# Nanobody substitutions against a stage 0 sporulation protein A homolog

The target is the stage 0 sporulation protein A homolog from Eubacteriales.

Target sequence: MAYRIGICDDDPTAAQGLRDMVADWAKDTGIPCDIRLFPSAEAFLFAYADEKSYDILLLDVEMSGMDGISLARHLRCDNCRAQIIFITSHFEFVGDGYEVDALHYLTKPVAAQKLHTVLTRAAKRLATEPPSLLISCEGEMRKIYESDILYAESFLHDLVIHTKDGEYRIKGNIS

Starting nanobody, numbered sequentially along the chain: DVQLQASGGGSVQAGGSLRLSCVASQNVTYFLFMGWYRQVPGSQRERVALIITGGTREAGSVEGRFTISRDNAKNSIYLQMNNLKPEDSAVYYCRADYGTYYWGQGTQVTVSS

All structures here are predicted, and each statement about binding comes from a computed assessment of the interface rather than a measurement.

1. R95G, in the nanobody's CDR3, greatly reduces predicted binding. In the starting design, which serves as the parent, R95 forms a salt bridge with target E140. Glycine gives up both the charge and the reach of that side chain and may also loosen the loop, which could explain why the variant cannot be placed reliably on the target.

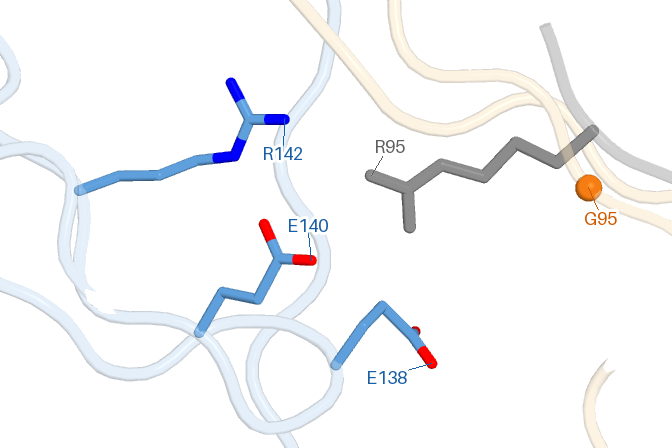
R95G near target E138, E140 and R142, with the old side chain in gray, the new residue in orange and target residues in blue. Dashes in these pictures mark polar contacts in a single prediction; the discussion ignores those that don't recur across predictions.

2. F33R, in CDR1, also reduces predicted binding sharply. The parent's phenylalanine lies against target L45, Y48 and A49, a largely nonpolar stretch of helix. With arginine there is no dependable model of the complex, probably because this surface offers little to compensate for burying a charge.

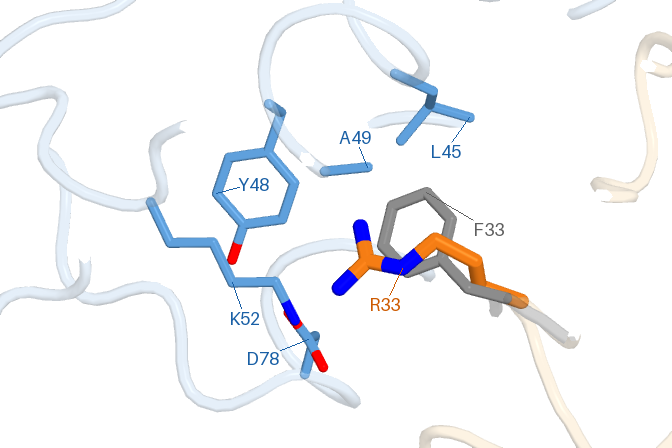
F33R overlaid on the parent's pose, beside target L45, Y48, A49, K52 and D78.

3. With G99A in CDR3, predicted binding is improved. The backbone hydrogen bond to target D78 survives, while elsewhere binder R45 meets target E138 and binder Y101 gains a hydrogen bond to target E140. Alanine allows fewer backbone conformations than glycine, so it may steady the loop in a useful shape. This variant becomes the parent.

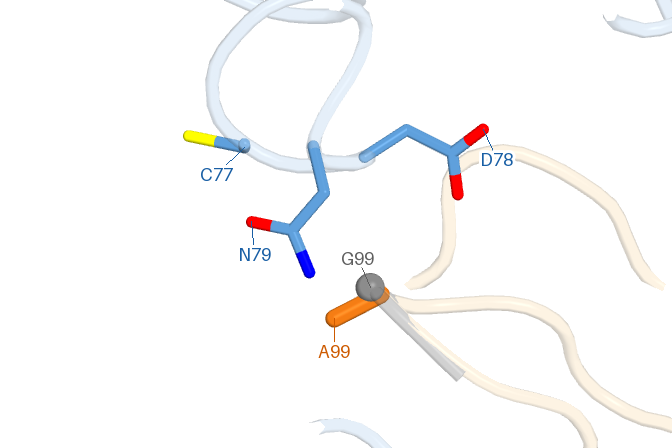
G99A beside target C77, D78 and N79.

4. Combining F33L in CDR1 with G54S and R57Q in CDR2 leaves predicted binding much reduced. L33 still reaches target A49 but loses L45 and Y48. S54 gains a hydrogen bond to target E42, Q57 stays against target F46, and binder R47 loses its salt bridge to target E140. Poorer coverage of the helix at position 33 is a plausible cause, though the substitutions cannot be judged separately.

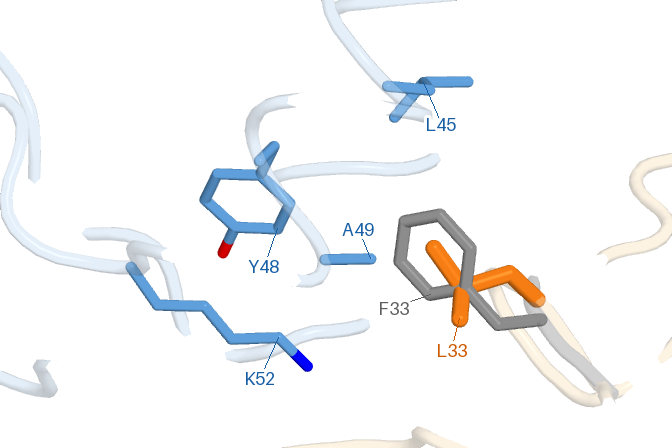
F33L with target L45, Y48, A49 and K52.

5. Y101E, in CDR3, greatly improves predicted binding. The tyrosine hydrogen-bonds to target E140 and R142 and rests against Y168, whereas the glutamate only grazes R142. The framework changes partners too: binder Y37 moves its hydrogen bond from target E140 to D50, and binder R47 trades its salt bridge with target E140 for a hydrogen bond to the backbone of target F46. The benefit may therefore come from better seating on the helix rather than from any bond the glutamate makes. The parent now carries G99A and Y101E.

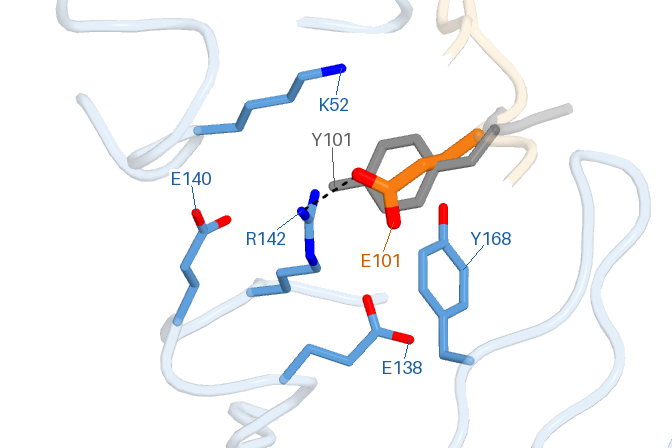
Y101E among target K52, E138, E140, R142 and Y168.

6. I52N, in CDR2, strongly reduces predicted binding. Isoleucine fits against target E42, L45 and F46, and without it the nanobody's placement becomes uncertain. Asparagine is of similar size, but its polar amide is presumably a poor partner for the leucine and phenylalanine side chains there.

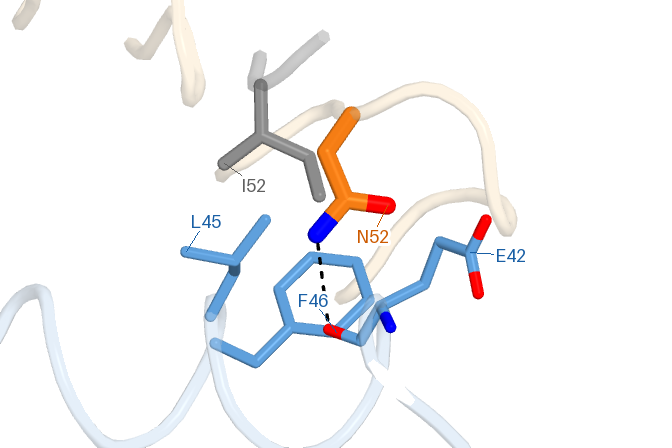
I52N facing target E42, L45 and F46.

7. For R95Y, predicted binding is reduced. In the current parent, R95 forms a salt bridge with target D50 and hydrogen-bonds to the backbone of A49, despite the nearby positive charge of target K52. Tyrosine finds no consistent partner, the nanobody shifts, and binder Y37 loses its hold on D50. Together with the glycine result, this suggests that the position needs arginine's charge and hydrogen-bond donors, which bulk cannot replace.

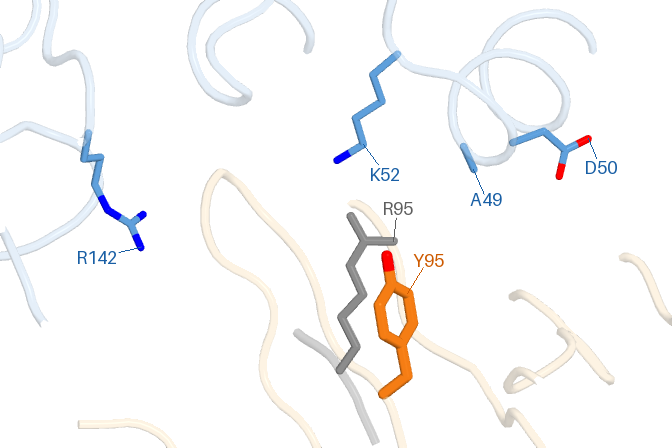
R95Y near target A49, D50, K52 and R142.

8. L32F in CDR1, together with I52Q and R57H in CDR2, reduces predicted binding severely. In the parent, L32 touches target L45 and H74, I52 covers target E42, L45 and F46, and R57 also leans on F46. The variant has no trustworthy bound arrangement. Disturbed nonpolar packing is a likely reason, but no single substitution can be blamed from this result.

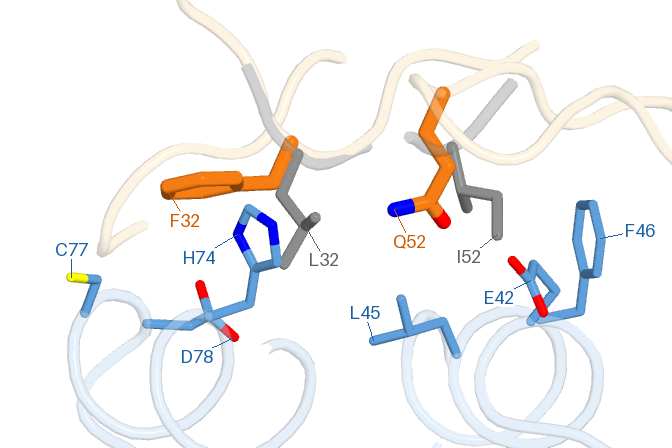
L32F and I52Q superposed on the parent's pose, with target E42, L45, F46, H74, C77 and D78.

9. F33Y reduces predicted binding. The ring keeps target L45 and A49 but exchanges its contact with Y48 for one with K52. The penalty is smaller than with arginine, consistent with an aromatic ring preserving much of the fit, yet even an added hydroxyl appears to disturb how the ring sits.

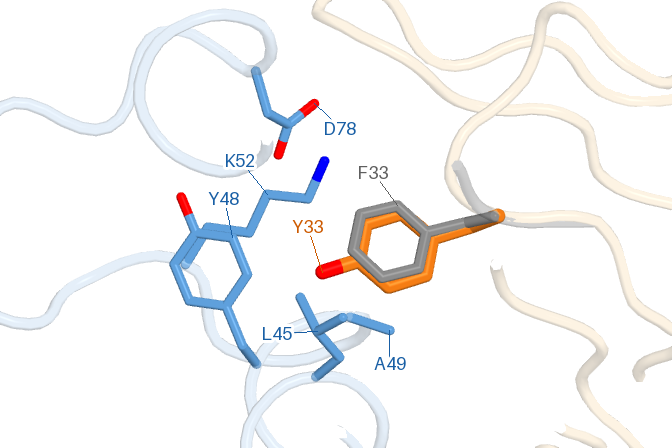
F33Y beside target L45, Y48, A49, K52 and D78.

10. With L32F alone, predicted binding is greatly reduced. Leucine spans target L45 and H74, while phenylalanine retains only H74. The nanobody moves, and binder Y98 loses its hydrogen bond to that histidine. The larger, flat ring seems not to fit a space that suits a branched side chain, so hydrophobicity alone is not enough.

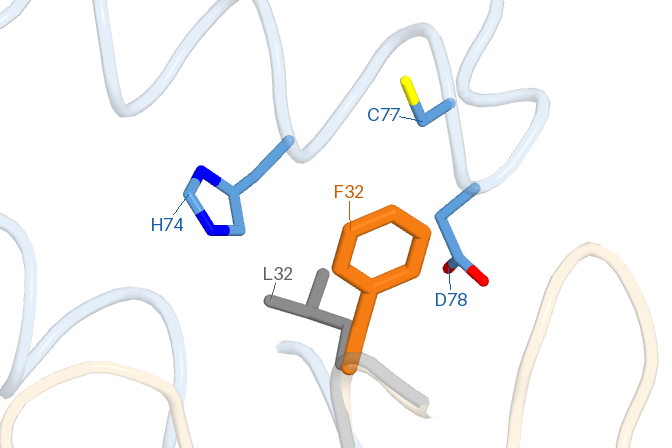
L32F near target H74, C77 and D78, with the parent overlaid on the variant's pose.

11. F33S brings a large reduction in predicted binding. The ring that covers target L45, Y48 and A49 is gone, and no convincing complex emerges. Serine is probably too short and too polar to cover this part of the helix.

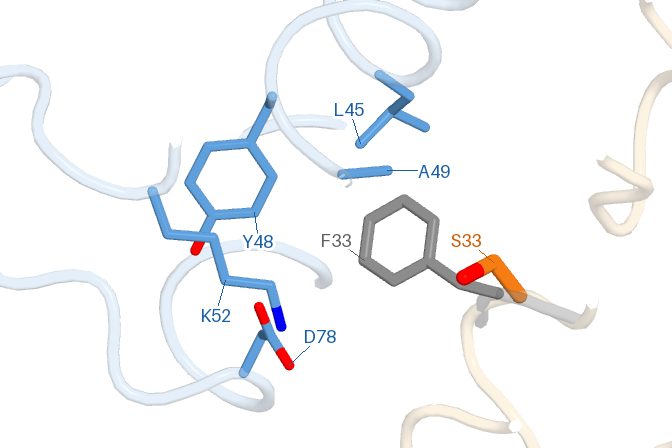
F33S placed on the parent's pose, alongside target L45, Y48, A49, K52 and D78.

12. When F33N is combined with the CDR3 substitutions Y98R and T100G, predicted binding is reduced. N33 only brushes target A49. R98 keeps target C77 but lacks the tyrosine's hydrogen bond to H74 and its contact with D78, while G100 makes marginal contact with target D78 and D165. Binder Y37 also switches from target D50 back to E140. The loss fits the other changes at position 33, though the CDR3 substitutions may contribute.

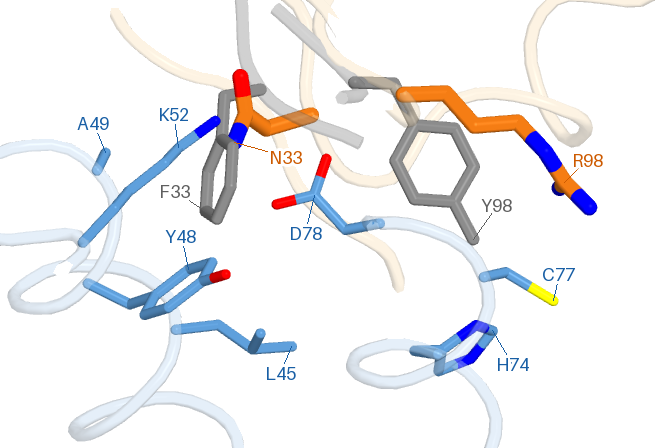
F33N and Y98R with target L45, Y48, A49, H74, C77 and D78.

13. T100R, in CDR3, reduces predicted binding. The parent's threonine has no persistent contact with the target, whereas arginine reaches target D165, though without forming a salt bridge. The contacts do not explain the loss.

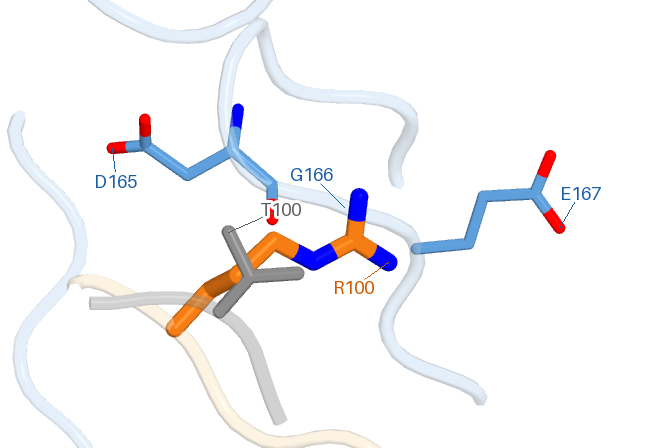
T100R next to target D165, G166 and E167.

14. G54K, in CDR2, leaves predicted binding essentially unchanged. Glycine lies just within reach of target E42, while lysine rests against target H74 in a shifted complex. Binder L32 and L50 gain target D78 and A49 respectively, as binder T53 and R57 lose target M66 and F46. These changes may roughly cancel, and the parent keeps its glycine.

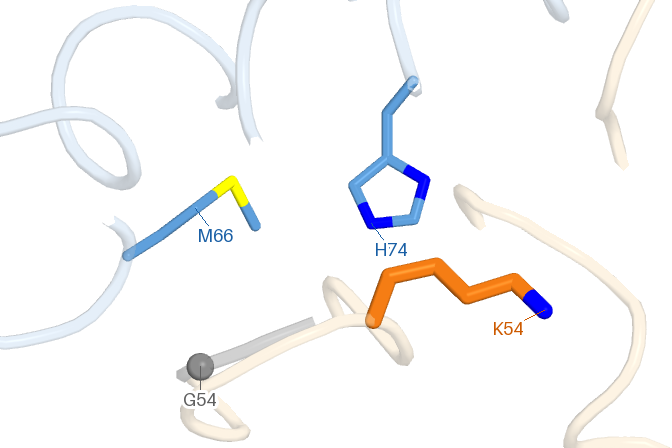
G54K near target M66 and H74, with the parent superposed on the variant's pose.

15. With F33V, L50I and Y98Q, one in each CDR, predicted binding is sharply reduced. In the parent, F33 covers target L45, Y48 and A49, L50 meets target F46, and Y98 engages target H74, C77 and D78. The variant's position is too uncertain to assign new contacts. Losing the ring at position 33 could account for much of this, but its effect is not isolated.

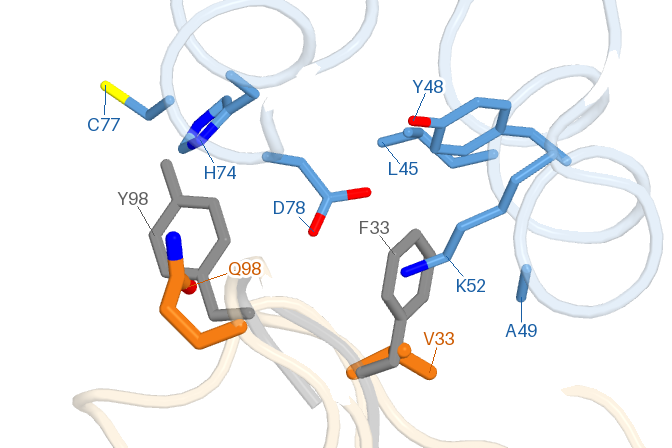
Y98Q and F33V overlaid on the parent's pose, with target L45, Y48, A49, H74, C77 and D78.

16. After T100N, predicted binding is about unchanged. Asparagine touches target D165, where threonine has no lasting partner. Arginine reaches the same residue and does not help either, so simply adding contact there appears to be worth little. The substitution is not carried forward.

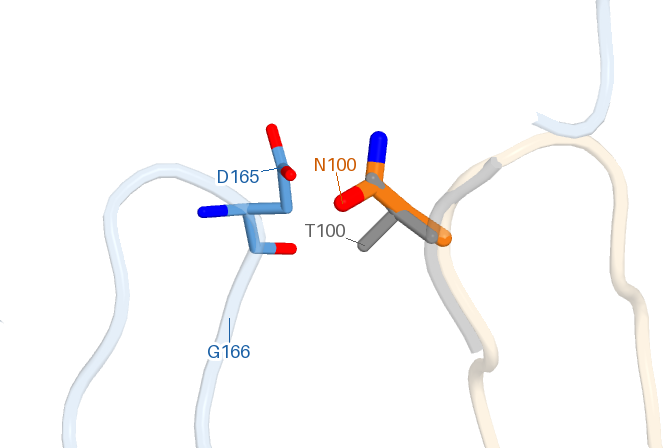
T100N next to target D165 and G166.

17. T53V and T56L in CDR2, with Y98K in CDR3, improve predicted binding. The nanobody shifts, and position 53 moves from target M66 to H74. L56 lies against target E42 and F46, where threonine only skims F46, and binder E58 takes over from R57 in contacting that ring. K98 loses the hydrogen bond to target H74 and only grazes C77 and D78. Added nonpolar contact from CDR2 may outweigh that loss, although the credit belongs to the set as a whole. All three substitutions pass into the parent.

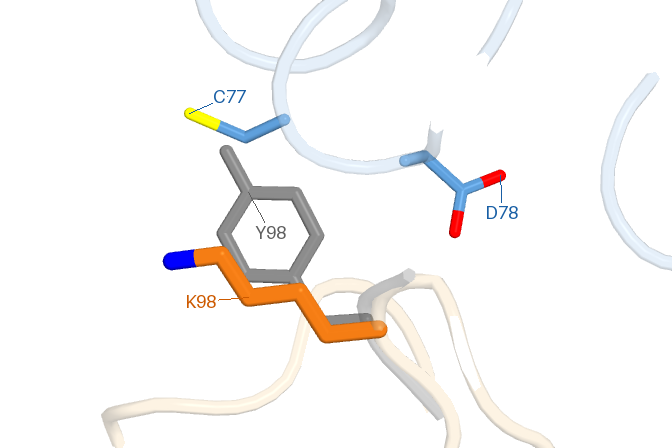
Y98K near target C77 and D78, with the previous parent overlaid on the variant's pose.

18. V53L leaves predicted binding effectively unchanged. The longer side chain keeps target H74 and adds L45 and M66, and binder F33 gains target K52, but binder L32 loses target L45. The new leucine may simply take over packing that L32 already supplies. The parent retains valine.

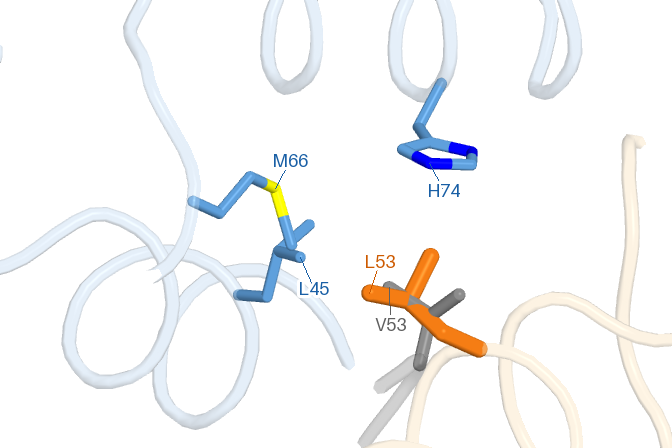
V53L among target L45, M66 and H74.

The best design overall is variant 17, which carries T53V, T56L, Y98K, G99A and Y101E. Its interface is modelled with confidence, and its predicted binding is greatly improved over the start.

Final sequence: DVQLQASGGGSVQAGGSLRLSCVASQNVTYFLFMGWYRQVPGSQRERVALIIVGGLREAGSVEGRFTISRDNAKNSIYLQMNNLKPEDSAVYYCRADKATEYWGQGTQVTVSS

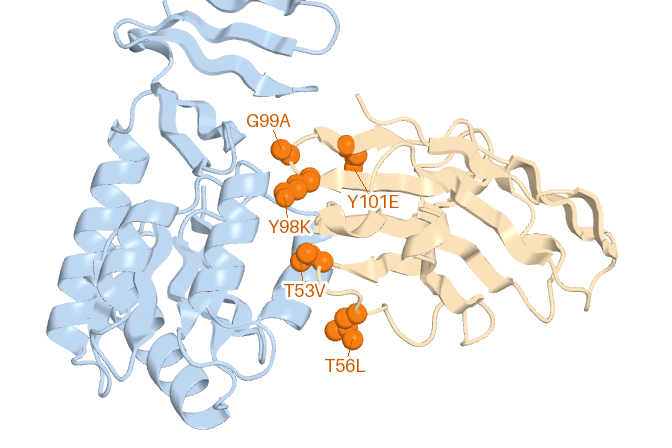
The whole final complex, with the target in pale blue, the nanobody in pale orange and side chains that differ from the start as orange spheres.

The predictions favor a binder that covers the target helix from E42 to D50 with closely fitted nonpolar side chains. That means phenylalanine at binder position 33 against target L45, Y48 and A49, leucine at 32 between target L45 and H74, and isoleucine at 52 against target E42, L45 and F46. Binder L50 and L56 extend the cover over target F46, and binder V53 meets target H74, although V53 and L56 are supported only in combination with K98.

Around this core, the favored polar contacts center on target D50, which takes salt bridges from binder R47 and R95 and a hydrogen bond from binder Y37. Binder D97 pairs with target K52, and alanine at 99 keeps a backbone hydrogen bond to target D78. At 101, glutamate is much preferred to tyrosine despite touching the target less.

The predictions argue against replacing binder F33, even with tyrosine, and against a phenylalanine at 32, a polar amide at 52 or the loss of arginine at 95. Extra contact is no guarantee either: reaching target D165 from position 100, or lengthening valine 53 to leucine, brings no predicted gain.